# Substitutions in a minibinder against (R)-specific enoyl-CoA hydratase

The target is (R)-specific enoyl-CoA hydratase: MTERVEIEQRGRYADELAVGQVYLHRPGRTLTEADNVLFTTLTMNPQALHLDHAYAAAQPFGRPLVNSMLSLSTLVGLAVGQTTQGTLVAQLGLGEIAFPKPVFHGDTLYGRSEVTAIRESSSRPGQRIVTFAMTGENQHGDVVVRAQRTCLMWTAQAHAEAKAKAADAAGTGERA

The starting binder is: HSSSSASAEARRRMMMRILRLAMRVAKMMLRQQKASGEISDAQARRMARTIVRGFREVGAAGGVSDEDFERLLQSVLSE

Co-folded model of the target and the binder:
């Protein structure tokens, strides 16, 4: 039998990143009324602007808006596969959040991340603090959400060492 | 067991659990808004129709039949 090669989908280790790299996240995600209703109600948001078509029709945009927090959460989620899947220690923060234009049901969100800073963590050797400038655009190229995402991320070597230590601790108790 | 058939049933059951939770949250949210006077009965009914329509679409995407969806909805409403 021919040997099978397994290739695991992952994001990037911090040592694979460089300032100025831009990740174009694909495919995009179409945000539907069903998505908006589920997210808005699950998060206890009673805004008529999202949930009451008659109310929204009388407002300046004339129809219900997609919850901006859904747009933000989706933007982060679109980035995970290429950037932080399996390589994230922790998300440290989101900042500089803006919603320049509205999102409506049926719009498709396309994500983009630019690496803007990488610095060593003095208290956590083998981990780096990476800053991404994130942009979400609709199908027309309009920016509808942006954020700065700050992540504590593994280097490849440090992650391998941490996994090795975890395996030893969970194993049969063998001593070297 | 066929893995595709067993997997589809597992996904459907998970969707039913998610919808039950979401329906309970929506019910509580609308009751709270009505009790506080923030929305009228008519507004609450309009919001409920929008919410139920959205949840039905979520359920359908997860393999939940209209019959099972309605049964679930009535179960939550009777709690």
């Amino acid at each position: 039998m021919t040997e099978r090669v397994e290739i695991e989908q992952r994001g990037r280790y911090a040592d694979e990143l460089a300032v100025g790299q831009v990740y174009l996240h694909r495919p995009g995600r179409t945000l539907t009324e069903a998505d908006n209703v589920l997210f808005t109600t699950l998060t206890m948001n009673p805004q008529a602007l999202h949930l009451d078509h008659a109310y929204a029709a009388a407002q300046p945009f004339g129809r219900p808006l997609v919850n901006s927090m859904l747009s933000l959460s989706t933007l982060v989620g679109l980035a995970v596969g290429q950037t932080t899947q399996g390589t994230l220690v922790a998300q440290l923060g989101l900042g500089e959040i803006a919603f320049p234009k509205p999102v409506f049901h049926g719009d498709t969100l396309y994500g983009r991340s630019e690496v803007t800073a990488i610095r060593e963590s003095s208290s956590r050797p083998g981990q780096r603090i990476v800053t991404f400038a994130m942009t979400g655009e609709n199908q027309h190229g309009d920016v509808v959400v942006r954020a700065q995402r700050t992540c504590l991320m593994w280097t490849a070597q440090a992650h391998a060492e941490a996994k090795a230590k975890a395996a030893d601790a969970a194993g049969t108790g063998e001593r070297a | 067991h066929s893995s595709s058939s067993a997997s589809a049933e597992a996904r459907r059951r998970m969707m039913m659990r998610i919808l039950r939770l979401a329906m309970r949250v929506a019910k509580m949210m609308l009751r709270q808004q009505k009790a506080s006077g923030e929305i009228s009965d008519a507004q609450a009914r309009r919001m409920a129709r929008t919410i139920v329509r959205g949840f039905r679409e979520v359920g359908a995407a997860g393999g939940v039949s209209d019959e099972d969806f309605e049964r679930l909805l009535q179960s939550v409403l009777s709690e």

All structures and binding effects described here are computed, and none is measured in a laboratory.

## M to I at position 47, T to S at position 50

The predicted effect of I47 with S50 is that binding gets weaker than in the starting design, which remains the baseline. On the binder's second helix, M47 rests against target A48, L51 and D52, while T50 hydrogen-bonds to the backbone of target L51. The variant cannot be placed reliably on the target. Shorter side chains may cover this patch less well.

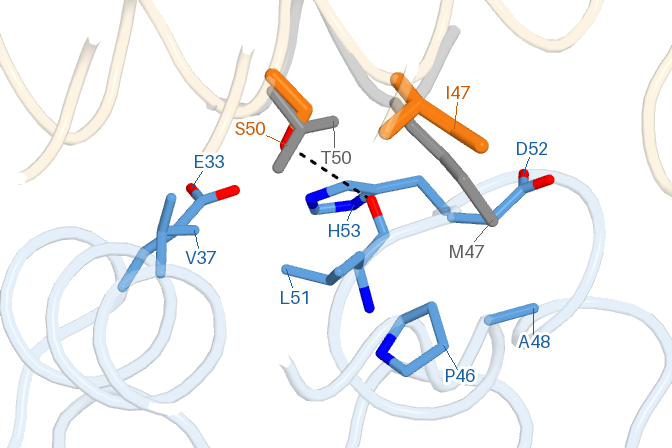
M to I at position 47 and T to S at position 50 near target A48, L51 and D52, with old side chains gray, new ones orange and target residues blue. Here and below, any dashes link polar atoms that lie close in one sampled model; the description keeps to bonds found in a majority of the models.

## L to F at position 21, I to F at position 51

Swapping in F at both positions is predicted to leave a weaker binder. Binder L21, on the first helix, only grazes target L42, while I51, on the second, sits against target V37 and T41. No dependable bound structure emerges, so crowding by the rings is only a possible explanation.

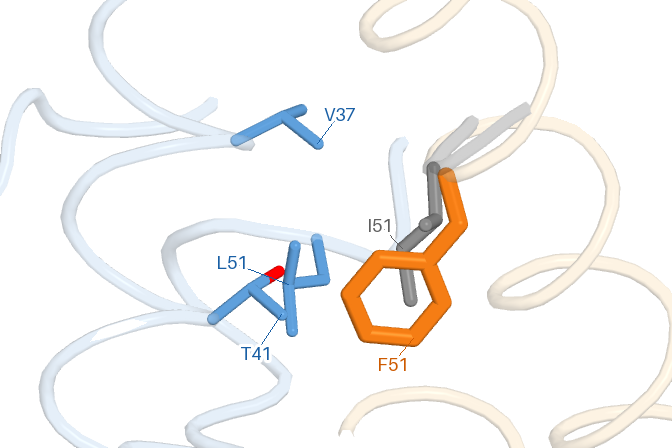
I to F at position 51, beside target V37, T41 and L51.

## L to Q at position 21, V to N at position 25

With Q21 and N25, binding is expected to increase greatly, and this variant becomes the baseline. Binder V25 lies against target L42 and M44. N25 keeps the M44 contact and hydrogen-bonds to the backbone of target T41 and L42, which valine's side chain cannot do. Q21 settles against target L42 more fully than L21 does.

Elsewhere, binder I51 gains contact with target L51, and binder F55 with target T41. The new hydrogen bonds are a plausible source of the gain, although both substitutions may contribute.

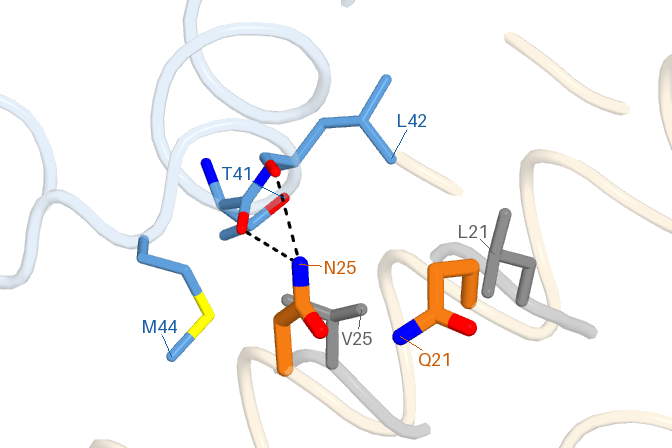
L to Q at position 21 and V to N at position 25, with target T41, L42 and M44.

## N to V at position 25, I to M at position 51

Predicted binding after the change to V25 and M51 is much weaker. V25 lacks the amide that bonds to the target backbone, and M51 puts a flexible chain where branched I51 meets target V37, T41 and L51. The modelled complex is too uncertain to show what replaces these contacts.

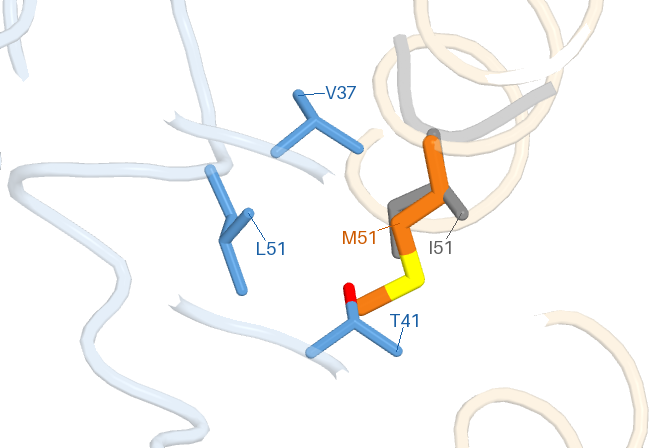
I to M at position 51, near target V37, T41 and L51.

## M to L at position 29, R to D at position 53

The expected effect of L29 with D53 is that binding gets weaker. Binder M29 stretches across target T41, M44, N45 and P46, whereas the shorter leucine reaches only M44 and P46. Binder R53 forms a salt bridge with target E33. D53 makes no lasting contact, and its negative charge may be repelled there.

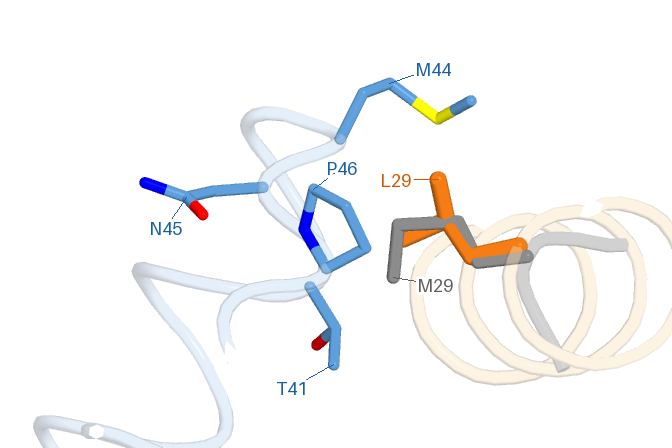
M to L at position 29, with target T41, M44, N45 and P46.

## A to F at position 26, R to K at position 53

Swapping in F26 and K53 is expected to leave a far weaker binder. The contacts do not explain this: binder position 26 still touches target T41, and K53 keeps the salt bridge with target E33. Since the charge is preserved, the bulk of F26 is the likelier cause, though it is not tested alone.

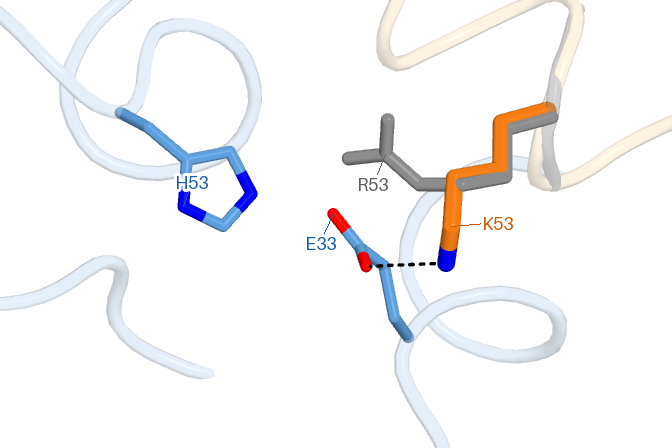
R to K at position 53, beside target E33 and H53.

## A to R at position 22, R to K at position 46

With R22 and K46, binding is expected to fall sharply relative to the baseline. Binder A22 lies just within reach of target L38, T41 and L42, where arginine may not fit. Binder R46 pairs with target D52 and leans on target A54, and lysine keeps that charge with less reach. Both explanations are tentative because the variant has no reliable placement.

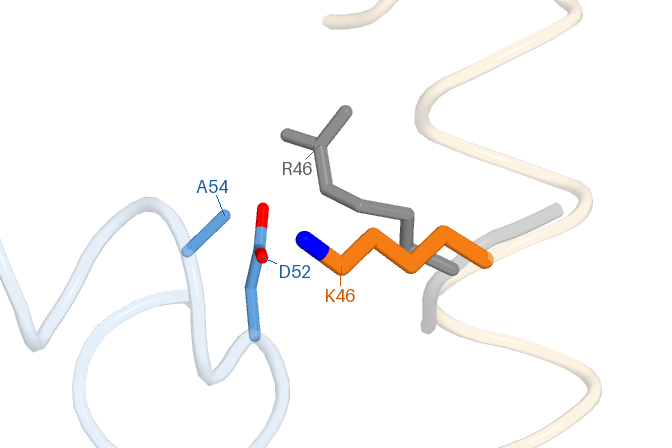
R to K at position 46 near target D52 and A54, with the variant overlaid on the baseline's pose.

## F to L at position 55, V to L at position 58

Computed binding after placing L at both positions is weaker. Binder F55 covers target V37, L38 and T41, but L55 meets only V37. Binder V58 touches target A34 and L38, but L58 keeps only L38. Binder M29 also loses target T41. Hydrophobic character alone seems insufficient along this target helix.

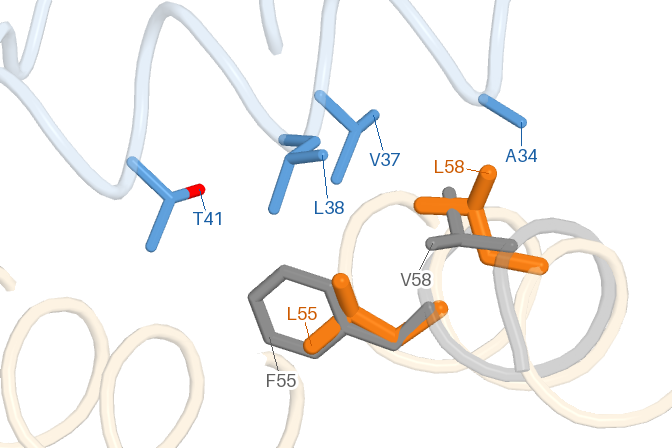
F to L at position 55 and V to L at position 58, with target A34, V37, L38 and T41.

## N to V at position 25, R to F at position 53

The predicted effect of V25 with F53 is that binding gets much weaker. V25 still touches target M44 but gives up the backbone hydrogen bonds. F53 lies against target E33 with no charge to form a salt bridge, and binder M29 loses target T41. Both substitutions trade a polar interaction for simple packing, which probably accounts for the drop.

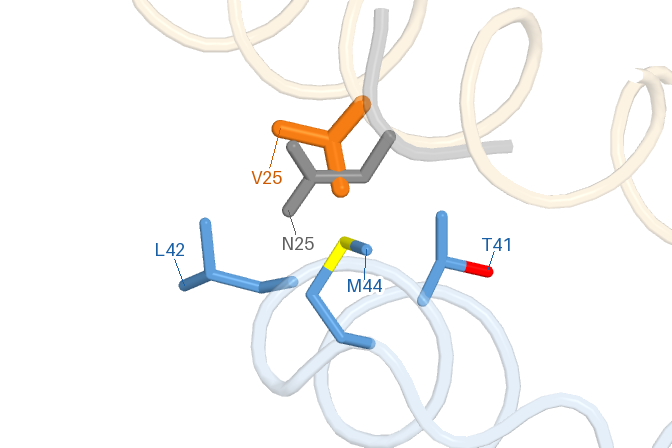
N to V at position 25, near target T41, L42 and M44.

## F to H at position 55

Swapping in H55 is predicted to give a stronger binder, and this variant becomes the baseline. Histidine keeps a flat ring against target L38 and T41, loses the contact with target V37 and adds a hydrogen bond to T41. As the only substitution, it earns the credit. A ring nitrogen probably suits the partly polar threonine better than an all-carbon ring does.

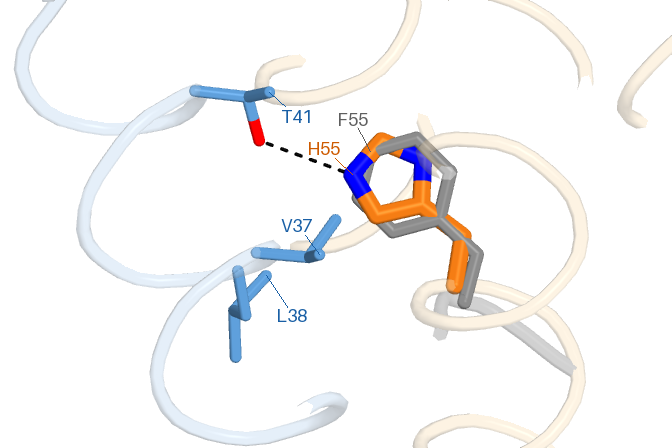
F to H at position 55, with target V37, L38 and T41.

## A to G at position 22, N to S at position 25

With G22 and S25, binding is expected to drop far below the baseline. Glycine removes the methyl group that now rests on target L42 and may loosen the binder's first helix. Serine can form hydrogen bonds but may be too short to reach the backbone of target T41 and L42. The variant's own contacts are uncertain.

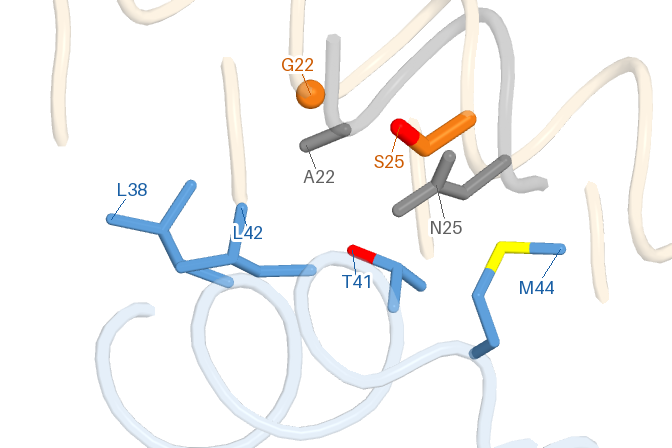
A to G at position 22 and N to S at position 25, near target L38, T41, L42 and M44.

## N to V at position 25

Predicted binding after N to V at position 25 alone is much weaker, and no trustworthy bound arrangement remains. This variant isolates the importance of binder N25. Valine is of similar size, so the loss most likely reflects the missing hydrogen bonds to the backbone of target T41 and L42.

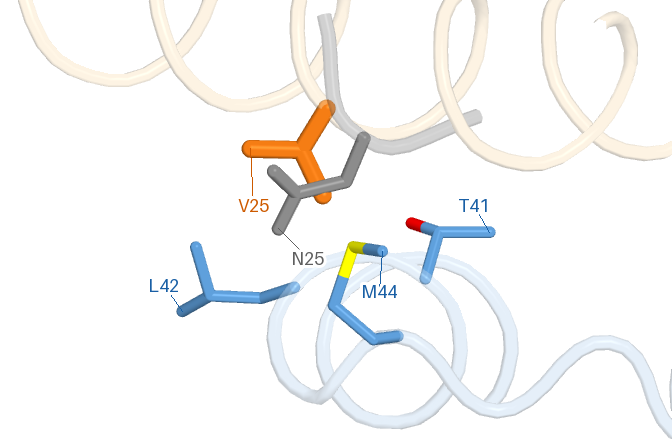
N to V at position 25, beside target T41, L42 and M44.

## R to K at position 53, V to A at position 58

The expected effect of K53 with A58 is that binding gets stronger, and both are carried into the new baseline. K53 preserves the salt bridge with target E33. A58 stays against target L38, while both it and binder E57 lose contact with target A34.

Nothing in these contacts explains the gain. A smaller side chain at position 58 may let the helices settle together more comfortably, but neither substitution is tested alone.

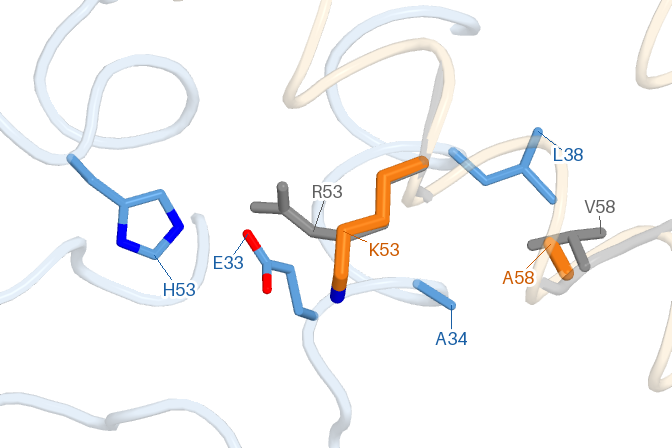
R to K at position 53 and V to A at position 58, with target E33, A34, L38 and H53.

## I to L at position 51, A to V at position 58

Swapping in L51 and V58 is expected to leave a much weaker binder. Leucine at binder position 51 keeps contact with target L51 but loses target V37 and T41. V58 regains target A34, binder H55 picks up target V37, and binder Q21 loses target L42. Isoleucine's branching may matter here, though the return to valine could also contribute.

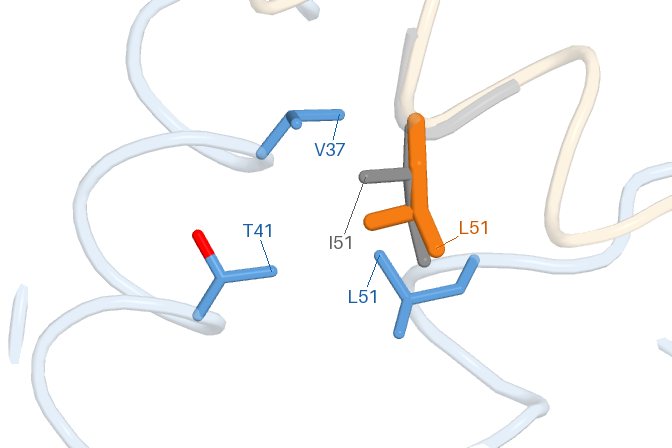
I to L at position 51, near target V37, T41 and L51.

## A to V at position 26, M to L at position 29

With V26 and L29, binding is expected to decrease greatly relative to the baseline. L29 again holds target M44 and P46 while missing T41 and N45. V26 touches target T41 just as alanine does, but it is bulkier and less suited to a helix. Lost reach, crowding or both may be responsible.

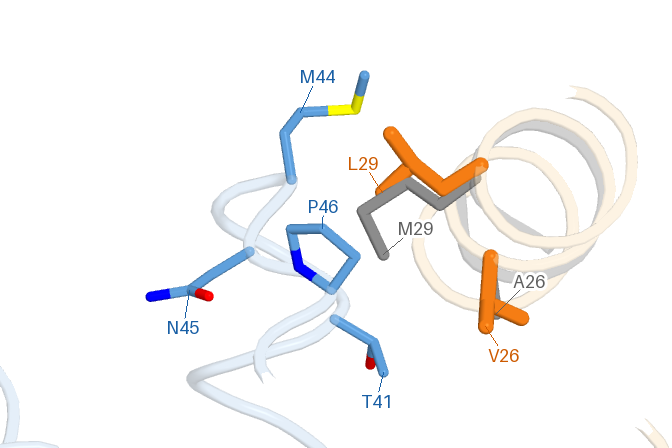
A to V at position 26 and M to L at position 29, with target T41, M44, N45 and P46.

## Q to K at position 43, T to Y at position 50

Modelled binding after the change to K43 and Y50 is far weaker. Binder Q43 hydrogen-bonds to target D52, which K43 only brushes despite its opposite charge. Y50 keeps threonine's contacts with target L51 and H53, reaches target V37 and hydrogen-bonds to target E33. Meanwhile, binder Q33 loses target P46. The large ring may shift the binder, so that its added contacts cost others.

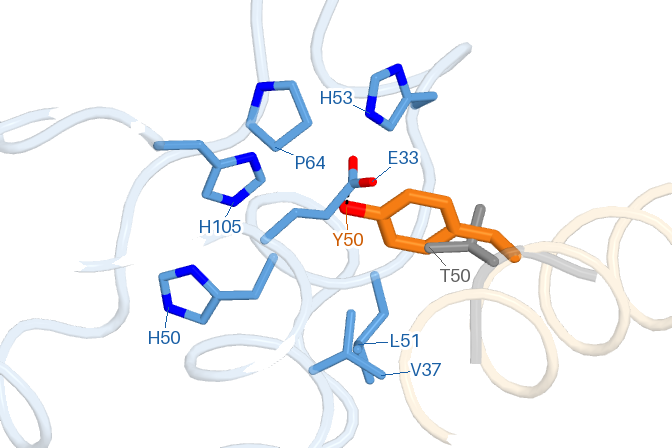
T to Y at position 50, with target residues including E33, V37, L51 and H53.

## M to R at position 47, K to A at position 53

The predicted effect of R47 with A53 is a large loss of binding strength. R47 forms a salt bridge with target D52 and touches target A48, but gives up methionine's contact with target L51. A53 cannot pair with target E33. Binder Q43 also loses its hydrogen bond to target D52, and binder Q33 leaves target P46. The new salt bridge apparently does not make up for these losses.

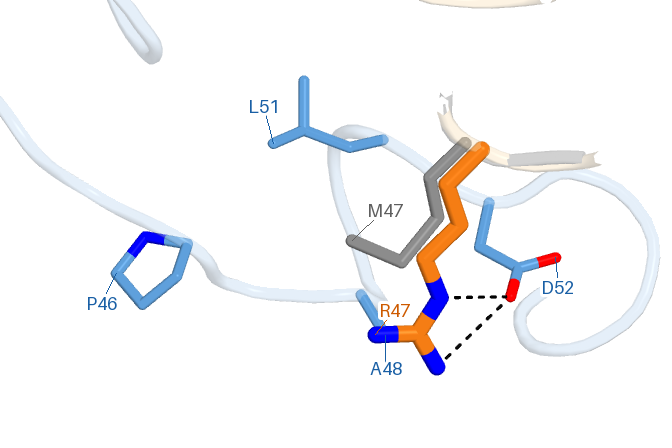
M to R at position 47, near target P46, A48, L51 and D52.

## The best design and what the target favors

The best design in the series is: HSSSSASAEARRRMMMRILRQAMRNAKMMLRQQKASGEISDAQARRMARTIVKGHREAGAAGGVSDEDFERLLQSVLSE

It carries L to Q at position 21, V to N at position 25, R to K at position 53, F to H at position 55 and V to A at position 58. It is predicted to bind far more strongly than the start, and its interface is modelled with confidence.

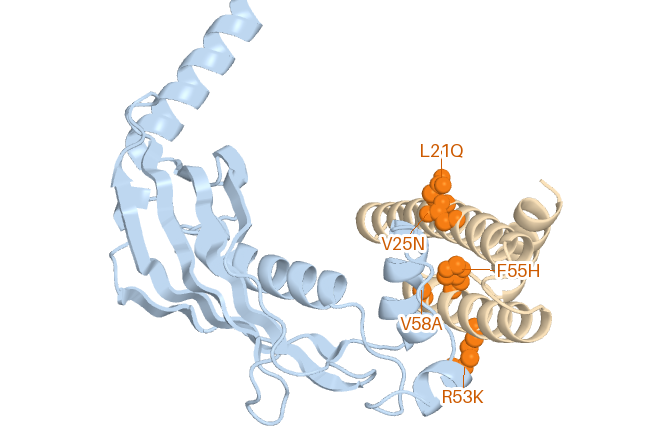
The whole final complex, with the target pale blue, the binder pale orange and side chains that differ from the start as orange spheres.

On the binder's first helix, the predictions most clearly favor N25, whose amide bonds to the backbone of target T41 and L42. Around it, they favor Q21 against target L42, small alanines at positions 22 and 26, and a long, flexible M29 reaching across the target loop from M44 to P46.

On the second helix, they favor a ring that can hydrogen-bond to target T41 at position 55, branched I51 against target V37, T41 and L51, and a positive residue at position 53 facing target E33, best as K53 alongside a small A58. Binder M47 and a compact T50 cover target L51, while binder Q43 and R46 supply polar partners for target D52.

The predictions argue most directly against losing the amide at position 25. Paired substitutions also suggest avoiding bulk at positions 22, 26 and 50, shorter reach at position 29, a different shape at position 47 or 51, and loss of the positive charge at position 53. Extra contacts do not appear to help when they displace the polar ones already in place.